# Designing a minibinder against a Eubacteriales hypoxanthine phosphoribosyltransferase

Starting design, a 68-residue minibinder: DDDAPLDDEERRTYKVRLQLIKIIYRRHGGKPTVDELQDIVRELSDGGSSFHLSKKFKRLMRKELRRQ

Target, hypoxanthine phosphoribosyltransferase from Eubacteriales: MLSNLEILISENDIQTRVNELAKQISNDYKEKDLVMLCVLKGGVMFMADLAKQITVPLVMEFLVVSSYGNDTKSSGKVSVLNDLSGTIKGRDILIVEDIIDTGQTLNYLVQYLNTKEARTIKICTLLDKKEQRITNVNVDYIGFTVPNAFVVGYGLDYQQYYRNLPYIAVNNMISREES

Predicted starting complex, target first:
């Protein structure tokens, strides 16, 4: 278990920003066919709070991915484990992510959705590690731009723990004696 | 345009950065200068990217540190 967690982004700041993003998205998707596509598991908290505040009709969908055949974390290649073809074709897709760093996995997902004939594809992330970006991925809605720090909470995990924290926390002093 | 007010995106970004610096500052056990905090933030980028504090942000940091 991590020790010395400190709040980086408070619950109130998250909820304020989620409300702002929801208003922007609601305006941008008037007269569109919105499908919000959440990448599990990290995006679940953000997706739920965001969707509750959006004021246009929407479909909530969830995507399960895994590493593709090899250890591809650095390359971004993933396998999509569930079939969303009937939900994607001709629709206006908003990808909902918890955090984007290099953008490699997101690049793959955008290409995947294009093969499923999405009409439009936009990207919403709660956290953007913009300085870690190595792709040309454009992020359309950003909650917070964050430095390259290890963060947990609000869907983000360490060893599957801490996802349920209502805030984003950082552990800047990891004690090796406690591991 | 260092004298211009922060726009909303800048304000959100700087609030997060300032909070992280305050966390590190409390762990440091002293009162580092803004330039020392800049070096700490640069190190937190894992040496893989350049992170530079604007004059506007450094000015805001000085105000915040005086309150402590």
């Amino acid at each position: 278990m991590l020790s010395n967690l400190e709040i980086l982004i408070s619950e109130n700041d998250i909820q304020t920003r989620v409300n702002e993003l929801a208003k922007q998205i609601s305006n941008d998707y008037k007269e569109k066919d919105l499908v919000m596509l959440c990448v599990l598991k990290g995006g679940v908290m953000f997706m739920a709070d965001l969707a509750k505040q959006i004021t246009v009709p929407l479909v909530m969908e969830f995507l399960v991915v895994s590493s593709y055949g090899n250890d591809t974390k650095s390359s971004g290649k993933v396998s999509v484990l569930n079939d969303l073809s009937g939900t994607i074709k001709g629709r206006d897709i908003l990808i909902v992510e918890d955090i984007i760093d290099t953008g490699q996995t997101l690049n793959y997902l955008v290409q995947y959705l294009n093969t499923k004939e999405a009409r439009t594809i936009k990207i919403c992330t709660l956290l953007d590690k913009k300085e870690q970006r190595i792709t040309n991925v454009n992020v359309d809605y950003i909650g917070f731009t964050v430095p390259n720090a290890f963060v947990v909470g609000y869907g983000l995990d360490y060893q599957q723990y801490y996802r349920n924290l209502p805030y984003i926390a950082v552990n800047n002093m990891i004690s090796r004696e406690e591991s | 345009d260092d004298d211009a007010p922060l726009d909303d995106e800048e304000r959100r970004t700087y609030k997060v950065r300032l909070q992280l610096i305050k966390i590190i500052y409390r762990r440091h056990g002293g009162k580092p200068t803004v330039d020392e905090l800049q070096d700490i933030v640069r190190e937190l980028s894992d040496g893989g990217s350049s992170f530079h504090l604007s004059k506007k942000f450094k000015r805001l940091m000085r105000k915040e540190l005086r309150r402590q």

The starting design rested mainly on its first helix. Binder V16 and L20 covered a nonpolar patch formed by target L8, I9, F144, V146, P147 and V170, while binder Q19 hydrogen-bonded to the backbone of target I7. Salt bridges surrounded this patch: binder E9 with target K130, R12 with E20, K15 with D13, and R26 and R27 with E6. From the loop after the binder's second helix, F51 leaned on target E131.

All structures and binding outcomes here were computed, and none was measured. Each trial changed the parent sequence, meaning the best design up to that point, and was compared with it. Changes always refer to binder residues.

## Trial 1: S45V/D46F

Both positions lay in the loop after the second helix. S45 only grazed target E131 and N148, and D46 had little contact beyond a brush with N148.

The pair was predicted to improve binding and became part of the parent sequence. V45 settled against target N148 and A149, and F46 against E131, P147 and N148. Larger nonpolar side chains probably buried surface that the polar ones had left open, though their separate contributions are unknown.

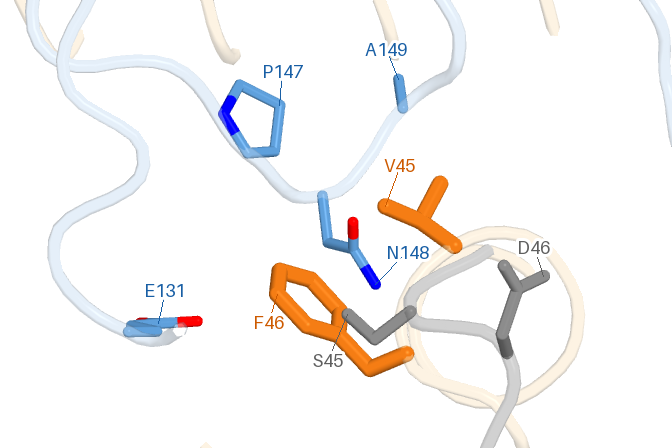
S45V/D46F near target E131, P147, N148 and A149, with the old binder overlaid on the new pose; in close-ups, old side chains are gray, new ones orange and target residues blue. The close-ups each come from a single predicted structure, whose polar contacts are dashed; a bond that most other predictions lack is treated as absent in the text.

## Trial 2: R17Y/Q19R/R27K

In the first helix, binder R17 formed a salt bridge with target E131. Q19 bonded to the I7 backbone and lay against L8, while R27 paired with E6 and bonded to the N4 backbone.

Enhanced affinity was expected, and all three changes were carried forward. Y17 exchanged the salt bridge for contact with target V146 and P147, and binder F51 also met P147. R19 preserved the glutamine's contacts, and K27 kept the E6 pairing without the bond to N4. Extra nonpolar burial around the proline is a plausible explanation, but no change was tested alone.

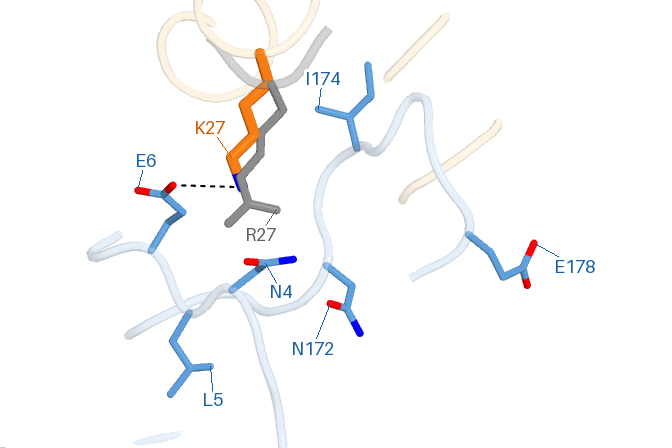
R27K beside target N4, L5, E6, N172, I174 and E178.

## Trial 3: T13L/R19Y/L44I

T13 and R19, in the first helix, contacted target T145 and the I7–L8 stretch respectively. L44, in the second helix, rested on target I174.

This combination was predicted to impair binding severely and was discarded. No reliable complex emerged, so the new contacts are unknown. Tyrosine may have been unable to reproduce the flexible arginine's bond to the I7 backbone, although either other change could have been responsible.

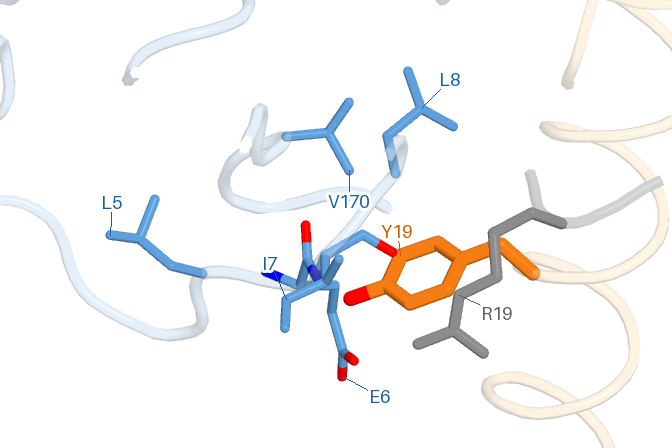
R19Y overlaid on the parent's pose, with target L5, E6, I7, L8 and V170.

## Trial 4: Y17L/F51Y

Y17 in the first helix lay over target V146 and P147, and F51 reached the same proline from the binder's loop.

Expected affinity fell sharply, leaving the parent sequence in place. The variant could not be positioned with confidence. Aromatic faces stack well on proline, so removing one ring and adding a hydroxyl to the other may have disrupted the cover over P147.

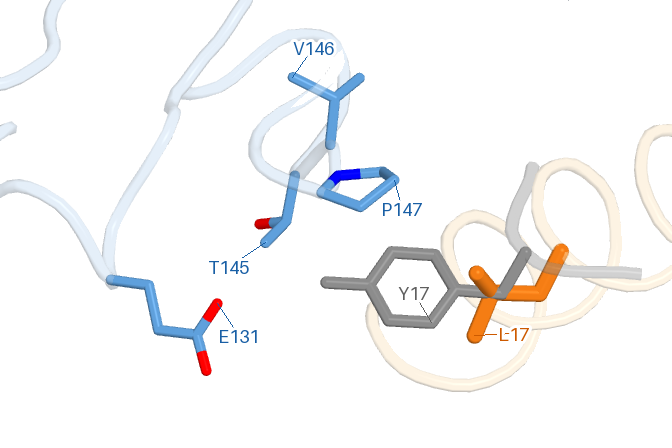
Y17L with target E131, T145, V146 and P147.

## Trial 5: H28R/F46T

H28, in the first helix, had no consistent contact with the target. F46 lay along target P147, N148 and A149.

The changes were predicted to impair binding and were dropped. Neither new residue held a steady contact, and the binder shifted. Binder R12 paired with target E20 and L20 reached V170, but K27 lost its salt bridge to E6 and F51 left P147. Threonine was probably too small to replace the ring, though an indirect effect of R28 remains possible.

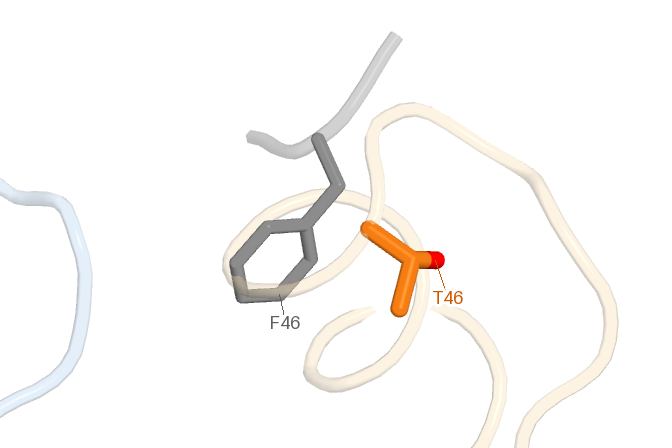
F46T, with the old binder overlaid on the new pose and no target residue near enough to draw.

## Trial 6: R12Y/K27Y/H52K

Binder R12 lay against target R17, placing like charges together. Further along the first helix, K27 paired with target E6, while the loop residue H52 made no lasting contact.

A large reduction in affinity was expected, and the variant was set aside. With no dependable pose, the cause is uncertain. Tyrosine at 27 could not keep the salt bridge, and any relief of repulsion at 12 was apparently insufficient to rescue the combination.

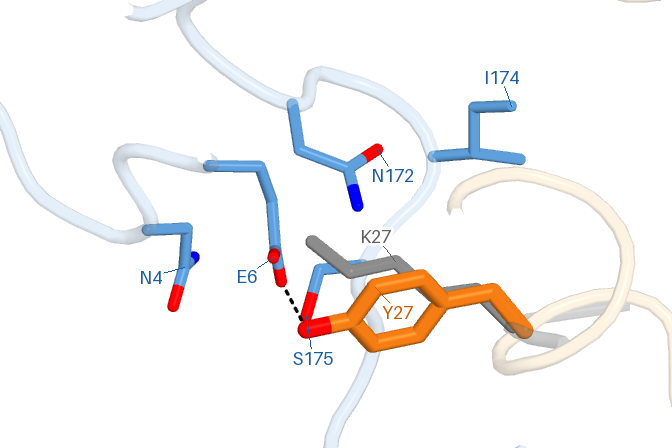
K27Y among target N4, E6, N172, I174 and S175.

## Trial 7: I23D/K27E/F46L

I23 and K27, a helical turn apart, both touched target E6, the lysine through a salt bridge. In the loop, F46 covered target P147 through A149.

Predicted binding was greatly impaired, so none of these changes was kept. No credible arrangement of the complex was found. Placing acidic side chains next to a target glutamate would likely cause repulsion, and the smaller leucine may also have covered less of the target's loop.

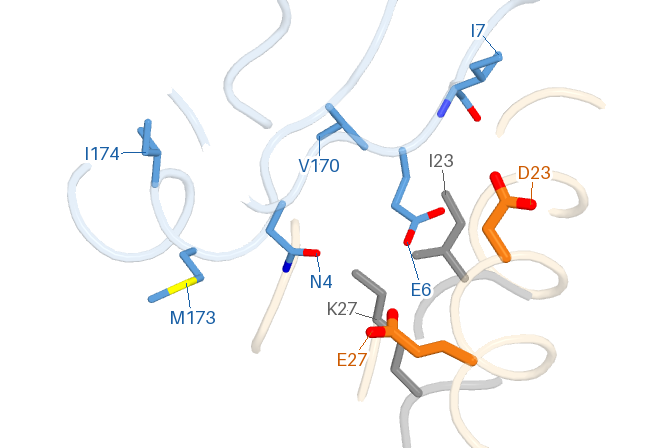
I23D/K27E with target N4, E6, I7, V170, M173 and I174.

## Trial 8: R12F/R19L

Both arginines belonged to the first helix. R12 sat against target R17, and R19 lay on L8 while bonding to the I7 backbone.

The substitutions were expected to reduce affinity steeply and were rejected. The binder's placement was unresolved. Leucine has no side-chain hydrogen-bond donor, so losing the bond to I7 is a reasonable suspect, but the effect of F12 cannot be separated from it.

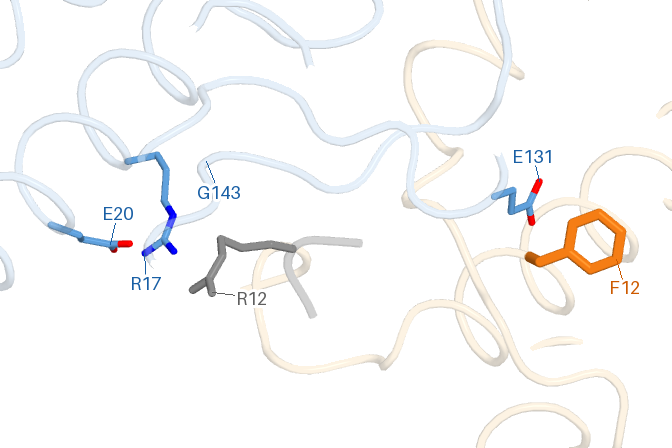
R12F overlaid on the parent's pose, near target R17, E20, E131 and G143.

## Trial 9: K15Y/V16M/I40V

In the first helix, K15 paired with target D13 and V16 nestled against L8, I9 and F144. I40, in the second helix, only skimmed target I174.

The prediction was for heavily impaired binding, and the parent sequence stood. No trustworthy pose was available to inspect. Tyrosine removed the charge that complemented D13, and the longer, unbranched methionine may have fitted the nonpolar patch poorly.

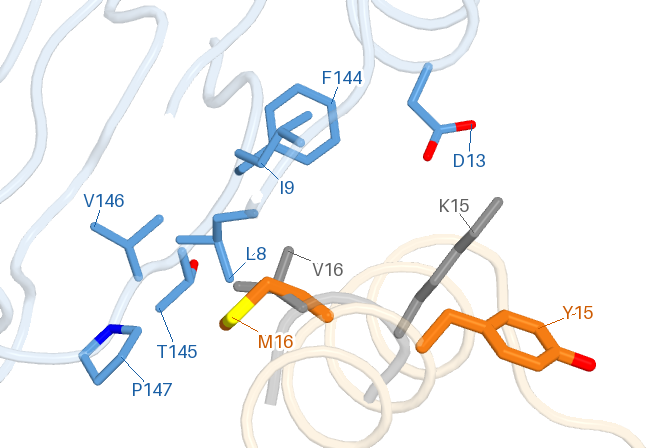
K15Y/V16M facing target L8, I9, D13, F144, T145, V146 and P147.

## Trial 10: R26K/K27R/H28F

These were consecutive positions in the first helix. R26 and K27 each formed a salt bridge with target E6, and H28 had no regular partner.

Reduced affinity was expected, and the changes were not retained. K26 maintained the E6 pairing, but R27 only brushed target N172, M173 and I174, and F28 found no steady contact. Binder V16 also lost target F144, and F51 lost P147. Since arginine at 27 had reached E6 in the starting design, its departure here probably depended on the surrounding sequence.

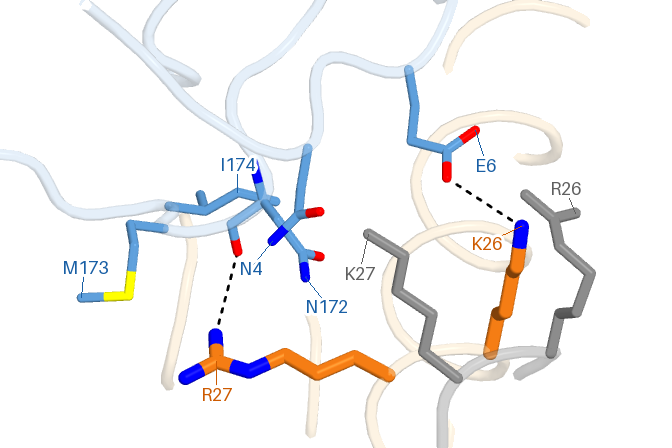
R26K/K27R near target N4, E6, N172, M173 and I174.

## Trial 11: L20A

L20 projected from the first helix onto target P147.

On its own, this change was predicted to impair binding, so leucine stayed. A20 scarcely reached target L8 and P147, while binder F51 came away from P147 and L44 from I174. The leucine's bulk appears to have filled the interface here and helped seat other parts of the binder.

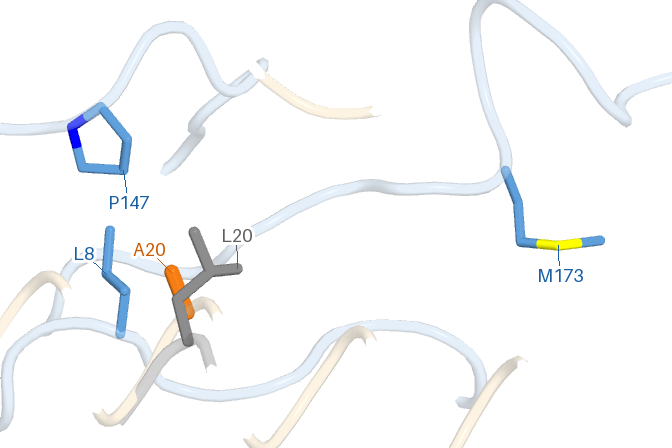
L20A opposite target L8, P147 and M173.

## Trial 12: E9R/V16T/F46L

In the first helix, E9 formed a salt bridge with target K130, and V16 touched L8, I9 and F144. F46 lay on target P147 through A149.

Affinity was expected to drop drastically, and the variant went no further. It yielded no convincing pose. Each change had a possible cost: R9 faced a like charge, T16 brought a hydroxyl into a nonpolar patch, and L46 lacked the aromatic ring.

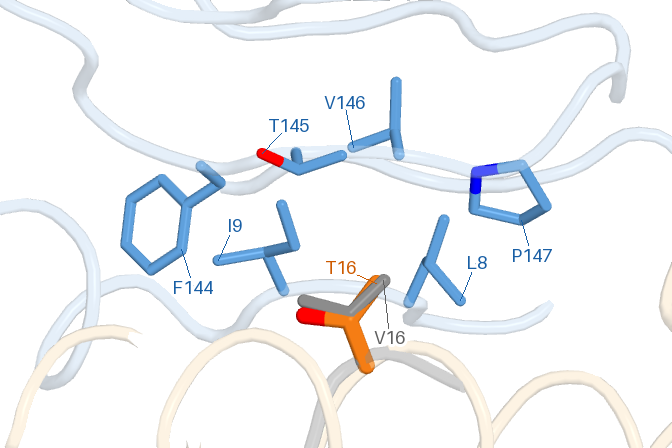
V16T with target L8, I9, F144, T145, V146 and P147.

## Trial 13: L44E

L44, in the second helix, lay against target I174.

This single change was predicted to improve binding and entered the parent sequence. E44 itself only grazed target I174 and S175. Elsewhere, binder Y17 gained a hydrogen bond to the V146 backbone, L20 reached V170, and F46 formed a backbone-to-backbone bond with F150. The glutamate's own contacts do not explain the gain, which may have come from letting the neighboring loop settle differently.

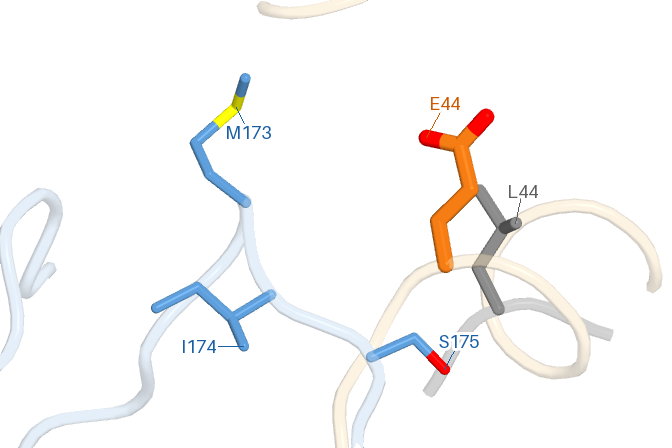
L44E beside target M173, I174 and S175.

## Trial 14: D7T/V16I/G48A

D7, in the loop before the first helix, made no sustained contact. V16 rested on target L8, I9 and V146, and G48, in the later loop, lightly touched N148 and A149.

The set was expected to enhance affinity and was adopted. T7 remained without a steady partner, I16 contacted target L8, I9 and F144, and A48 lay against A149. Binder F46 also reached target N171, although Y17 lost its backbone bond and L20 left V170. The small additions of nonpolar bulk at 16 and 48 may have tightened the fit, but neither was isolated.

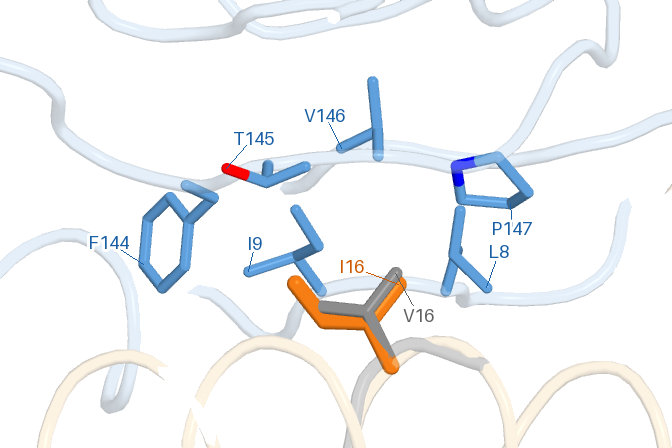
V16I against target L8, I9, F144, T145, V146 and P147.

## Trial 15: R12S/R19D/V45M

In the first helix, R12 still lay against target R17, and R19 held the I7 backbone and L8. The loop residue V45 had only glancing contact with target A149, V170, N171 and M173.

The trio was predicted to impair binding substantially and was discarded. S12 just brushed target F144, and D19 lost the I7 bond and most contact with L8. M45 settled on target V170 and N172, and L20 regained V170. These gains probably could not offset the shortened helix side chains, including an aspartate unable to donate a hydrogen bond.

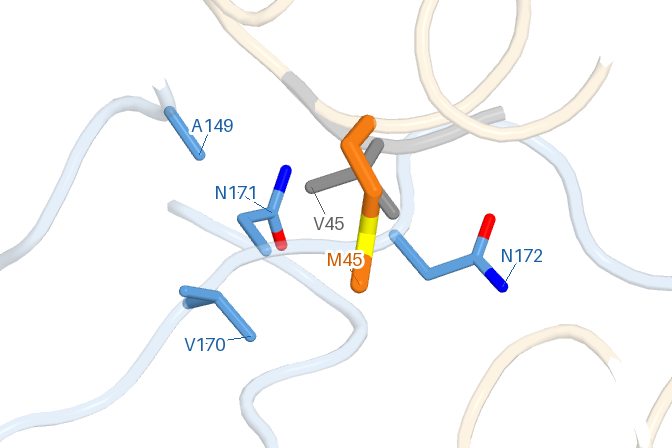
V45M near target A149, V170, N171 and N172.

## The best design and what the target favors

The best design came from trial 14: DDDAPLTDEERRTYKIYLRLIKIIYRKHGGKPTVDELQDIVREEVFGASSFHLSKKFKRLMRKELRRQ

It carried D7T/V16I/R17Y/Q19R/R27K/L44E/S45V/D46F/G48A and was predicted to bind far better than the starting design, with a confidently modelled interface.

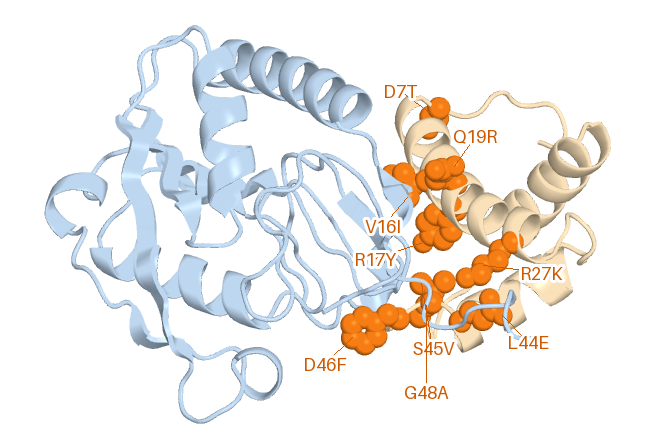
The final complex, with the target pale blue, the binder pale orange and side chains that differ from the start as orange spheres.

The predictions favor a nonpolar core on the binder's first helix: valine or isoleucine at 16 against target L8, I9 and F144, with tyrosine at 17 and leucine at 20 over P147, joined by F51 from the loop. They also favor phenylalanine at 46. In the final model, it contacted target L2, F150, Y158, N171 and M173, and its backbone bonded to F150 and N171. Nearby, binder A48 covered target A149, S50 bonded to N148, and the E44 backbone bonded to M173.

Around this core, the predictions favor an acid at 9 for target K130, a base at 15 for D13, and a long hydrogen-bond donor at 19 for the I7 backbone. Lysine was the preferred residue at 27, although it finally rested on target R176 rather than pairing with E6. Binder R12 is worth keeping despite its like-charged neighbor, since every variant that replaced it had much weaker predicted binding.

Only the preferences for glutamate over leucine at 44 and leucine over alanine at 20 were isolated, so the rest is inferred from contacts and combined changes. On that evidence, the predictions argue against acids facing target E6, a positive charge facing K130, losing the donor at 19, a polar side chain at 16, and shrinking the side chains at 17, 20 or 46.